Student: How does an antibody hold a surface where aromatic and greasy side chains lie among charged loops? My target is a CSD domain-containing protein from Chondromyces: MATGTVFYFSKDKGMGVIKQDGDDAQVRVLAADIEEPETKHLITGQKVEFEVSAGAEALRALNVRVV

The starting antibody Fv is: VH: QVQLVQSGAEVKKPGSSVKVSCKASGGDIFYMLIGWVRQAPGQGLEWVGSVWNFLGFTNYARKFQGRVTITADKSSNIAYMELTSLRFEDTAVYYCARIELYRSSFFPGSSFLTADVWGQGTTVTVSS VL: QSALTQPPSASGSPGQSVTISCTGTYNDGVDIDGISWYQQHAGKVPKLMIFEVSKRPSGVPDRFSGSKSGNTASLTVSGLQAEDEADYYCSSGDTDDLSLVFGGGTKLTVL

Predicted starting complex, target first:
Amino acid sequence: MATGTVFYFSKDKGMGVIKQDGDDAQVRVLAADIEEPETKHLITGQKVEFEVSAGAEALRALNVRVV
Amino acid sequence: QVQLVQSGAEVKKPGSSVKVSCKASGGDIFYMLIGWVRQAPGQGLEWVGSVWNFLGFTNYARKFQGRVTITADKSSNIAYMELTSLRFEDTAVYYCARIELYRSSFFPGSSFLTADVWGQGTTVTVSS
Amino acid sequence: QSALTQPPSASGSPGQSVTISCTGTYNDGVDIDGISWYQQHAGKVPKLMIFEVSKRPSGVPDRFSGSKSGNTASLTVSGLQAEDEADYYCSSGDTDDLSLVFGGGTKLTVL
């Protein structure tokens, strides 16, 4: 239900950072949580929709979809 | 405004260890990519390694692998660099720096790195 | 060779322009498009002067400019002043390794 822009993504490590629209909060994204089954990576600058989950130390993006 | 303040000068014997601290203010170090750069007397700048706690990333220059440990502690807002098995050639000023990752203005989808905030440096002298 | 190559020295008289080069190799991990330049006075901490080839951080005078051509980035210091005497380093980063590489440095002397 949140939206944001991909700030960084490492294909090799399978994770990256989304900056959330509105408050610019940094949200961690894992490759496993990307809804694009054939493409388990993101590219800097892509617009995304996702659900935010509170992690132990950091926000996490779930069900991430490129829009 | 982010500032980085480092621990004071150290004099160490060969074979010992040193742990340099880098305290951040004006921002949360957990979200910062922190790099360490050293400079031996009369020499150029040399990358040592980096840490990005938010993503759990740590990387070390090959020259230092096995001897260096770089960490950051969210609760104290301090990053550390520990170098073990010290040699005379490890005599240098050690800098911490915030590495800014930014999106390219010219190439969509590309990102670059730059060291935009530097600590004042910590002189480590290895002598017998 | 994954190094950035700089001349060891450069010089100019007050009021002149001086250009310092930084040449990359075609090795992995060196990207001239993201070049930064740092100024370091003797005994002082490096200061970021230019990033992404030609961009100036706030507070850096416009007499410091950057450009690139082919595989070479250039720093130009115009209207040379005595306080411009310093060492200058170019640098590039690798976003996969989250690492930096530095050129060997250029000592700029103001005659």
């Amino acid at each position: 239900m949140a939206t944001g822009t991909v700030f960084y993504f490492s294909k090799d490590k399978g994770m990256g950072v989304i900056k959330q629209d509105g408050d610019d909060a940094q949200v961690r994204v894992l490759a496993a949580d990307i809804e694009e089954p054939e493409t388990k990576h993101l590219i800097t600058g892509q617009k995304v929709e996702f659900e935010v989950s509170a992690g132990a130390e950091a926000l996490r993006a779930l069900n991430v979809r490129v829009v | 405004q982010v500032q980085l303040v480092q621990s004071g000068a150290e004099v160490k014997k060969p074979g010992s260890s040193v742990k340099v601290s880098c305290k951040a203010s004006g921002g949360d170090i957990f979200y910062m990519l922190i790099g360490w750069v050293r400079q031996a007397p009369g020499q150029g700048l040399e990358w040592v390694g980096s840490v990005w706690n938010f993503l759990g990333f740590t990387n070390y220059a090959r020259k230092f692998q096995g001897r260096v440990t770089i960490t950051a502690d969210k609760s104290s807002n301090i990053a550390y660099m520990e170098l073990t098995s010290l040699r005379f050639e490890d005599t240098a000023v050690y800098y911490c720096a915030r590495i800014e990752l930014y999106r390219s203005s010219f190439f969509p989808g590309s990102s670059f790195l730059t060291a935009d905030v530097w600590g004042q440096g910590t002189t480590v002298t290895v002598s017998s | 060779q994954s190094a950035l190559t700089q001349p060891p020295s450069a010089s100019g008289s007050p009021g002149q322009s001086v250009t310092i080069s930084c040449t990359g190799t075609y090795n992995d991990g060196v990207d001239i498009d993201g070049i930064s330049w740092y100024q370091q006075h003797a005994g002082k901490v490096p200061k970021l002067m230019i990033f992404e080839v030609s961009k100036r951080p706030s507070g850096v005078p416009d007499r410091f400019s950057g450009s690139k051509s082919g595989n070479t980035a250039s720093l130009t210091v115009s209207g040379l002043q005595a306080e411009d005497e310093a060492d200058y380093y170019c640098s590039s980063g690798d976003t996969d390794d989250l690492s930096l590489v530095f050129g060997g440095g250029t000592k700029l002397t103001v005659l």

Tutor: It must cover nonpolar patches while accommodating their polar neighbours. Every structure and outcome here is computed, not measured. Numbering is sequential along each chain; HC and LC mark the binder's heavy and light chains, and unmarked residues are the target's.

Student: Does HC F54W make this a better binder?

Tutor: No, a far worse one, by prediction. In CDR-H2, either ring meets V17, Q26, V27, R28 and A58. Despite new hydrogen bonds elsewhere, HC F30, Y31 and W52 each lose a contact, suggesting that the larger indole displaces its neighbours.

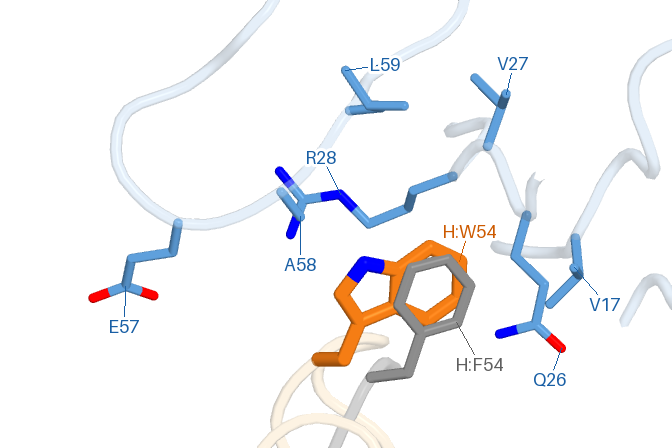
HC F54W near V17, Q26 and R28, with the old side chain gray, the new orange and target residues blue. These views use one predicted model apiece and draw its polar contacts as dashes; the description keeps to bonds found in a majority of the models.

Student: Does HC L55I/F57Q/R103G enhance binding?

Tutor: No, it reduces predicted binding. HC L55 spans Y8, M15, G16, V17 and R28, whereas isoleucine reaches only Y8. Glutamine keeps K13 but gives up the ring's Y8, S10 and M15, and glycine scarcely reaches T44. Thinner packing probably explains the decline.

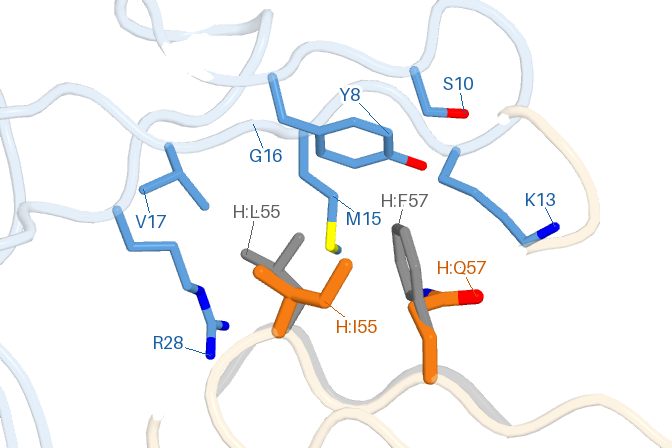
HC L55I/F57Q beside Y8, K13, M15 and V17.

Student: Does HC R103K sacrifice binding strength?

Tutor: No, predicted strength is preserved. Arginine in CDR-H3 rests against T44, while lysine finds no lasting partner, so that contact seems dispensable. The starting design remains the reference.

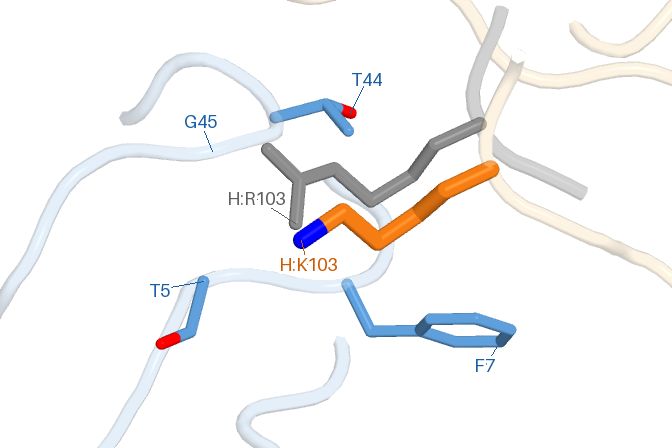
HC R103K near F7 and T44.

Student: If HC F57Y/L101I/G109K were made, would binding suffer?

Tutor: Yes, it is expected to. Tyrosine retains only K13, isoleucine still meets F7 and Y8, and lysine adds packing on I43. The lost ring contacts may matter, but no change is isolated.

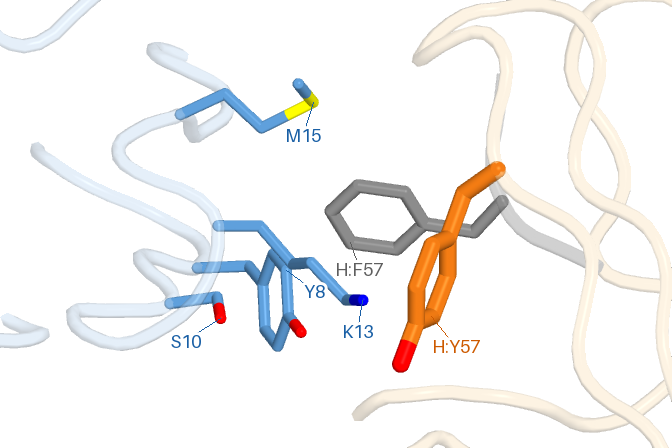
HC F57Y with Y8, S10, K13 and M15.

Student: Would HC Y31R/L101P/S111D lose grip on the target?

Tutor: Yes, its modelled grip loosens greatly. The new residues keep their predecessors' partners: Q26, the F7 and Y8 rings, and T44, respectively. However, HC F30 leaves E57 and A58. Proline's rigidity or the added charges may shift the loops.

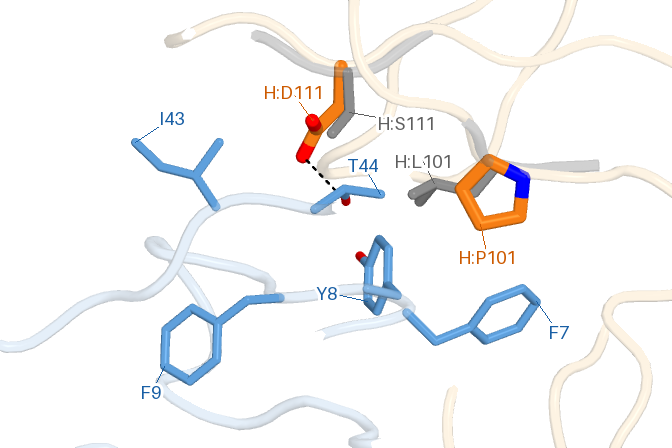
HC L101P/S111D near F7, Y8 and T44, with the old binder laid onto the new pose.

Student: LC D96E would impair recognition. True?

Tutor: Not true; predicted recognition improves. Aspartate in CDR-L3 merely sits near the like-charged D12. Glutamate remains near D12, but hydrogen-bonds to S10 and forms a salt bridge and backbone hydrogen bond with K13. Its extra methylene apparently brings these partners within reach. This becomes the reference.

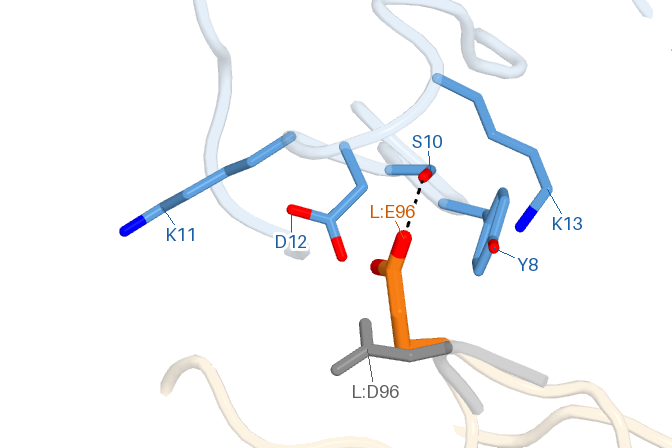
LC D96E beside S10, D12 and K13.

Student: Does HC N53Q/F54L/G109H make a better binder?

Tutor: Yes, the predictions say so. Leucine trades the ring's broad packing for V17 contact and a backbone hydrogen bond to R28. Histidine, where glycine hardly touched, lies against I43 and hydrogen-bonds to the T44 backbone. HC position 53 has no steady contact either way, and LC E96 loses its K13 bonds. The changes share the credit and all enter the reference.

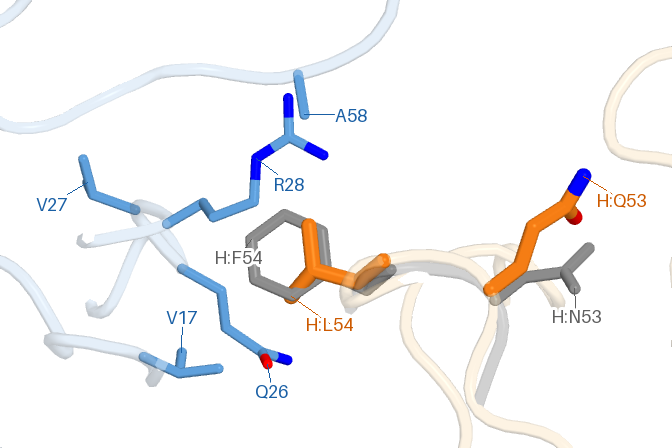
HC N53Q/F54L near V17, Q26 and R28.

Student: Does HC F57I/S110T with LC G29V enhance binding?

Tutor: No, computed binding is essentially unaltered. HC F57 by now touches only K13, and isoleucine adds M15. The other positions stay clear of the target. The reference stands.

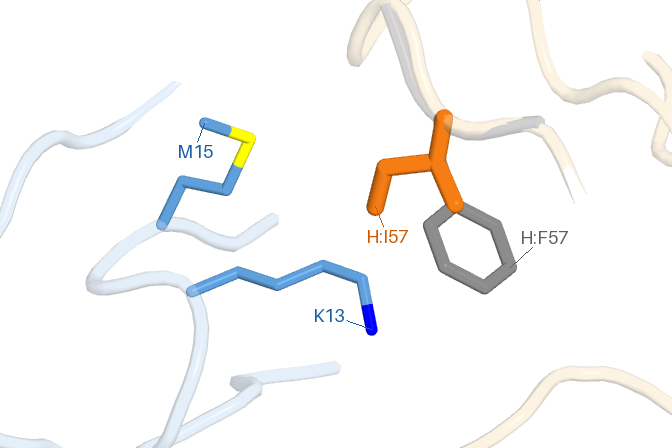
HC F57I beside K13 and M15.

Student: Does HC S111L sacrifice strength?

Tutor: No, predicted strength holds. Serine grazes F7 and T44, while leucine packs against both and Y8. HC W52 loses F7, though, so the gain and loss may cancel. Serine stays.

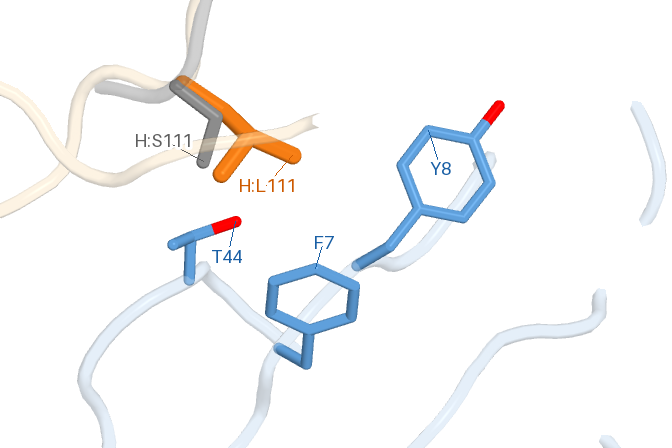
HC S111L among F7, Y8 and T44.

Student: With HC L54H/F57Y and LC E96L, would binding suffer?

Tutor: Yes, severely in the prediction, which yields no reliable placement of the antibody. Histidine brings polarity to the V17 contact, and leucine cannot make glutamate's side-chain hydrogen bond to S10, but these are only possible causes.

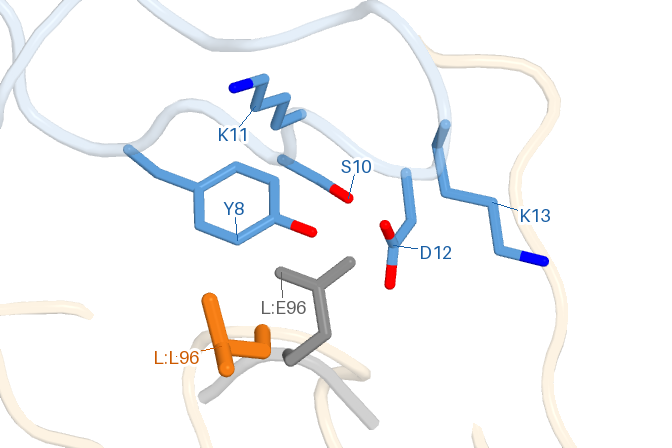
LC E96L near S10, D12 and K13.

Student: Would HC F30M/L101I with LC E96A lose grip?

Tutor: Yes, the expected grip loosens. Methionine in CDR-H1 keeps E57 but misses A58, isoleucine keeps F7 but misses Y8, and alanine gives up S10 and D12. Any of these losses could contribute.

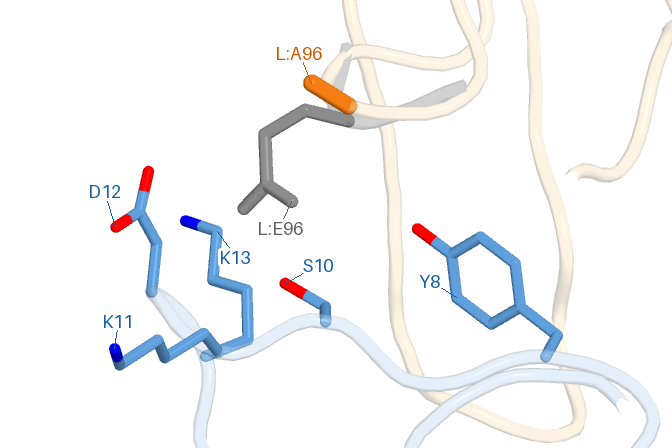
LC E96A near Y8, S10 and D12.

Student: HC Y31F/L101A/S110Y would impair recognition. True?

Tutor: True, predicted recognition is badly impaired. Phenylalanine still meets Q26, and the new tyrosine just brushes T44. Alanine retains F7 but loses Y8, plausibly leaving the aromatic pair poorly covered.

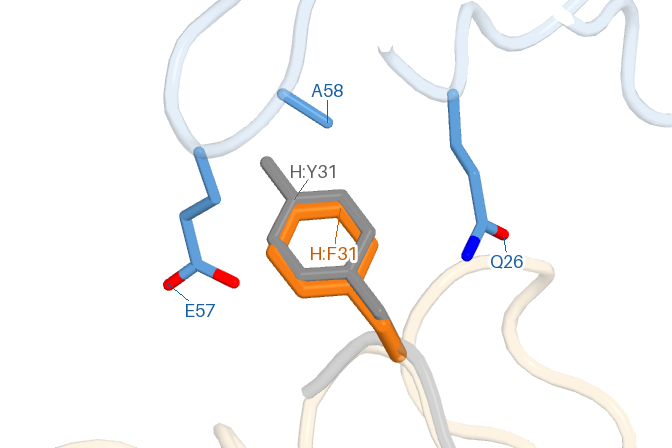
HC Y31F with Q26, E57 and A58.

Student: Does LC D97E make a better binder?

Tutor: No, it is predicted to be no different. Neither acid steadily contacts the target, so extra length seems to offer nothing here, unlike next door.

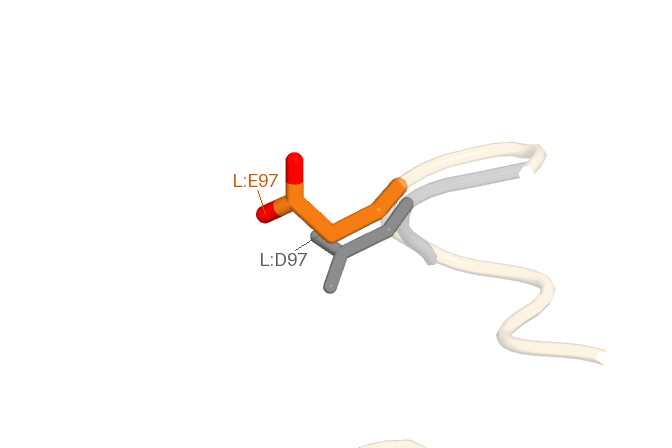
LC D97E, with no target residue near enough to draw.

Student: Does LC I32M enhance binding?

Tutor: No, modelled binding is about the same. This CDR-L1 position engages the target with neither side chain, and the reference stays.

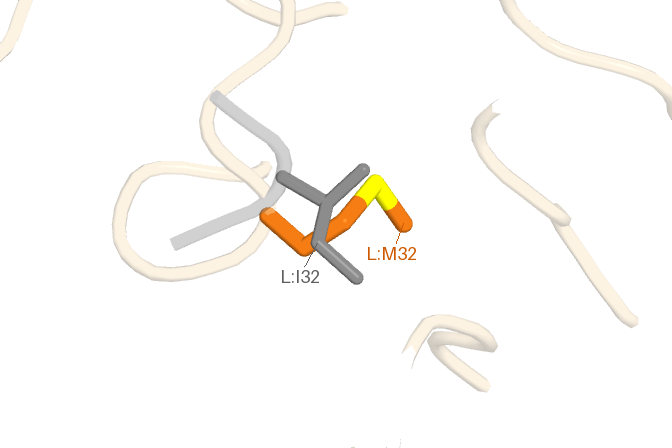
LC I32M, with no target residue in close range.

Student: Does HC Y31Q/L55M/R103T sacrifice strength?

Tutor: Yes, a great deal of predicted strength. Glutamine keeps Q26, threonine keeps T44, and methionine loses only R28 from leucine's partners. The contacts alone hardly explain so large a drop.

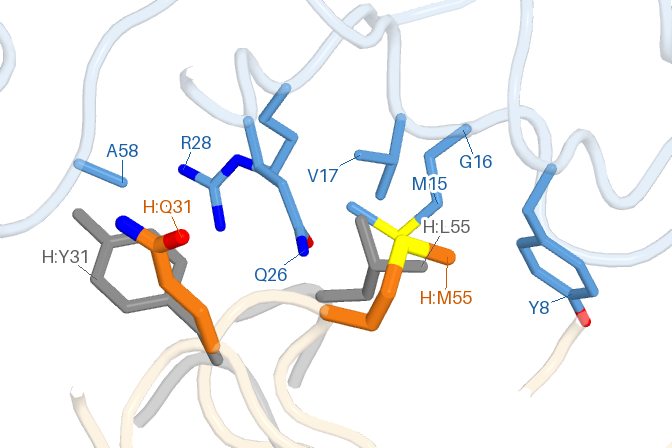
HC Y31Q/L55M near M15, V17, Q26 and R28.

Student: With HC F30M and LC E96Q/L98Y, would binding suffer?

Tutor: Yes, predicted binding suffers heavily, and no trustworthy complex emerges. The changes remove the ring on E57 and A58, neutralise the S10 partner and enlarge a leucine against Y8. Which matters most is unknown.

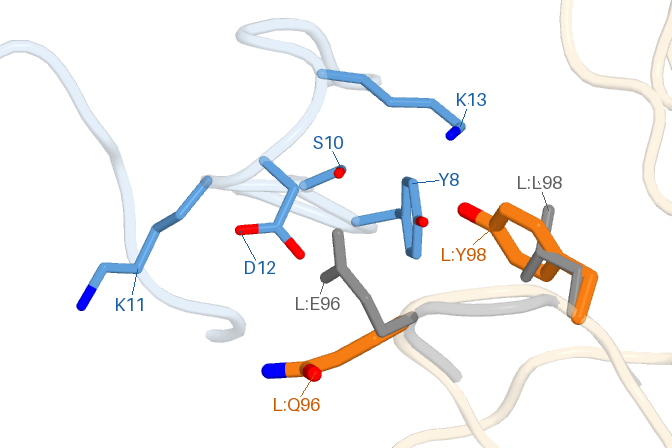
LC E96Q/L98Y near Y8, S10 and D12, with the variant laid onto the earlier design's pose.

Student: Would HC F30L/Y31M/L101M lose grip?

Tutor: Yes, its computed grip loosens sharply. The methionines keep Q26, F7 and Y8, but leucine misses A58. LC L98 also leaves Y8, and LC E96 stops packing on D12. Replacing both CDR-H1 rings may unsettle the wider fit.

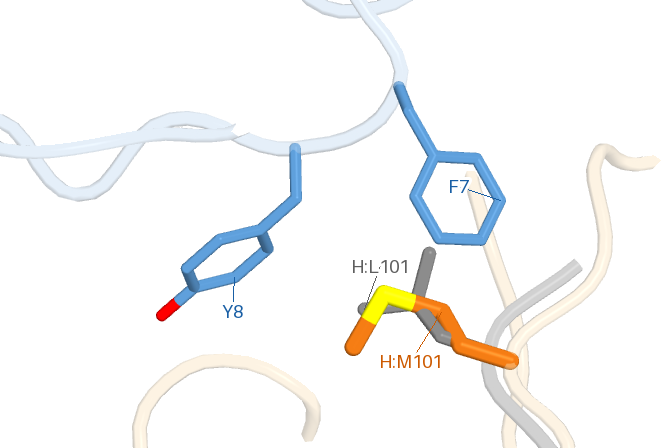
HC L101M against F7 and Y8.

Student: HC F57I alone would impair recognition. True?

Tutor: Not true; predicted recognition stays steady. Isoleucine keeps K13 and adds M15, and LC E96 regains a backbone hydrogen bond to K13, without evident benefit. A ring seems unnecessary here in this reference.

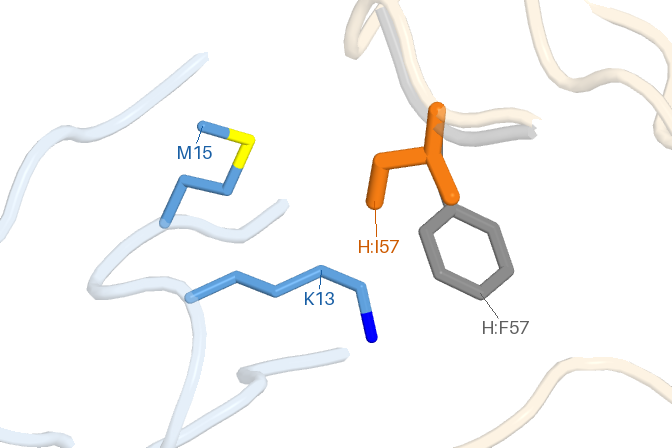
HC F57I next to K13 and M15.

Student: Which design comes out best?

Tutor: The one combining LC D96E with HC N53Q/F54L/G109H, predicted to bind far better than the start, with a confidently modelled interface: VH: QVQLVQSGAEVKKPGSSVKVSCKASGGDIFYMLIGWVRQAPGQGLEWVGSVWQLLGFTNYARKFQGRVTITADKSSNIAYMELTSLRFEDTAVYYCARIELYRSSFFPHSSFLTADVWGQGTTVTVSS VL: QSALTQPPSASGSPGQSVTISCTGTYNDGVDIDGISWYQQHAGKVPKLMIFEVSKRPSGVPDRFSGSKSGNTASLTVSGLQAEDEADYYCSSGDTEDLSLVFGGGTKLTVL

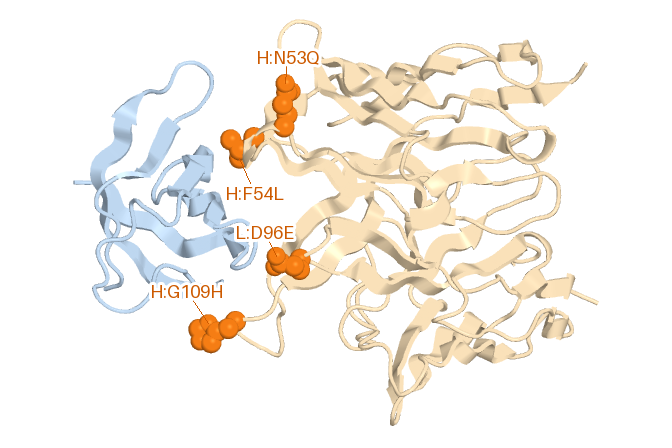
The final complex, target pale blue and binder pale orange, with side chains differing from the start as orange spheres.

Student: So what does this target want?

Tutor: The predictions favor nonpolar cover over F7, Y8, M15 and V17, supplied by HC W52, L55 and L101 and LC L98, with LC T95 hydrogen-bonding through its backbone to Y8. At the polar edge, they favor glutamate at LC 96, long enough to reach S10. Leucine at HC 54 and histidine at HC 109, against I43 and T44, are supported only as a group with HC Q53.

They also favor keeping the rings of HC F30, on E57 and A58, and HC Y31, on Q26. Every variant replacing either ring, HC L55, HC L101 or LC E96 fares worse, though always alongside other changes. HC 57 tolerates isoleucine, HC 103 lysine and HC 111 leucine. Avoid tryptophan at HC 54, and expect little from simply adding contacts or altering residues that never reach the target.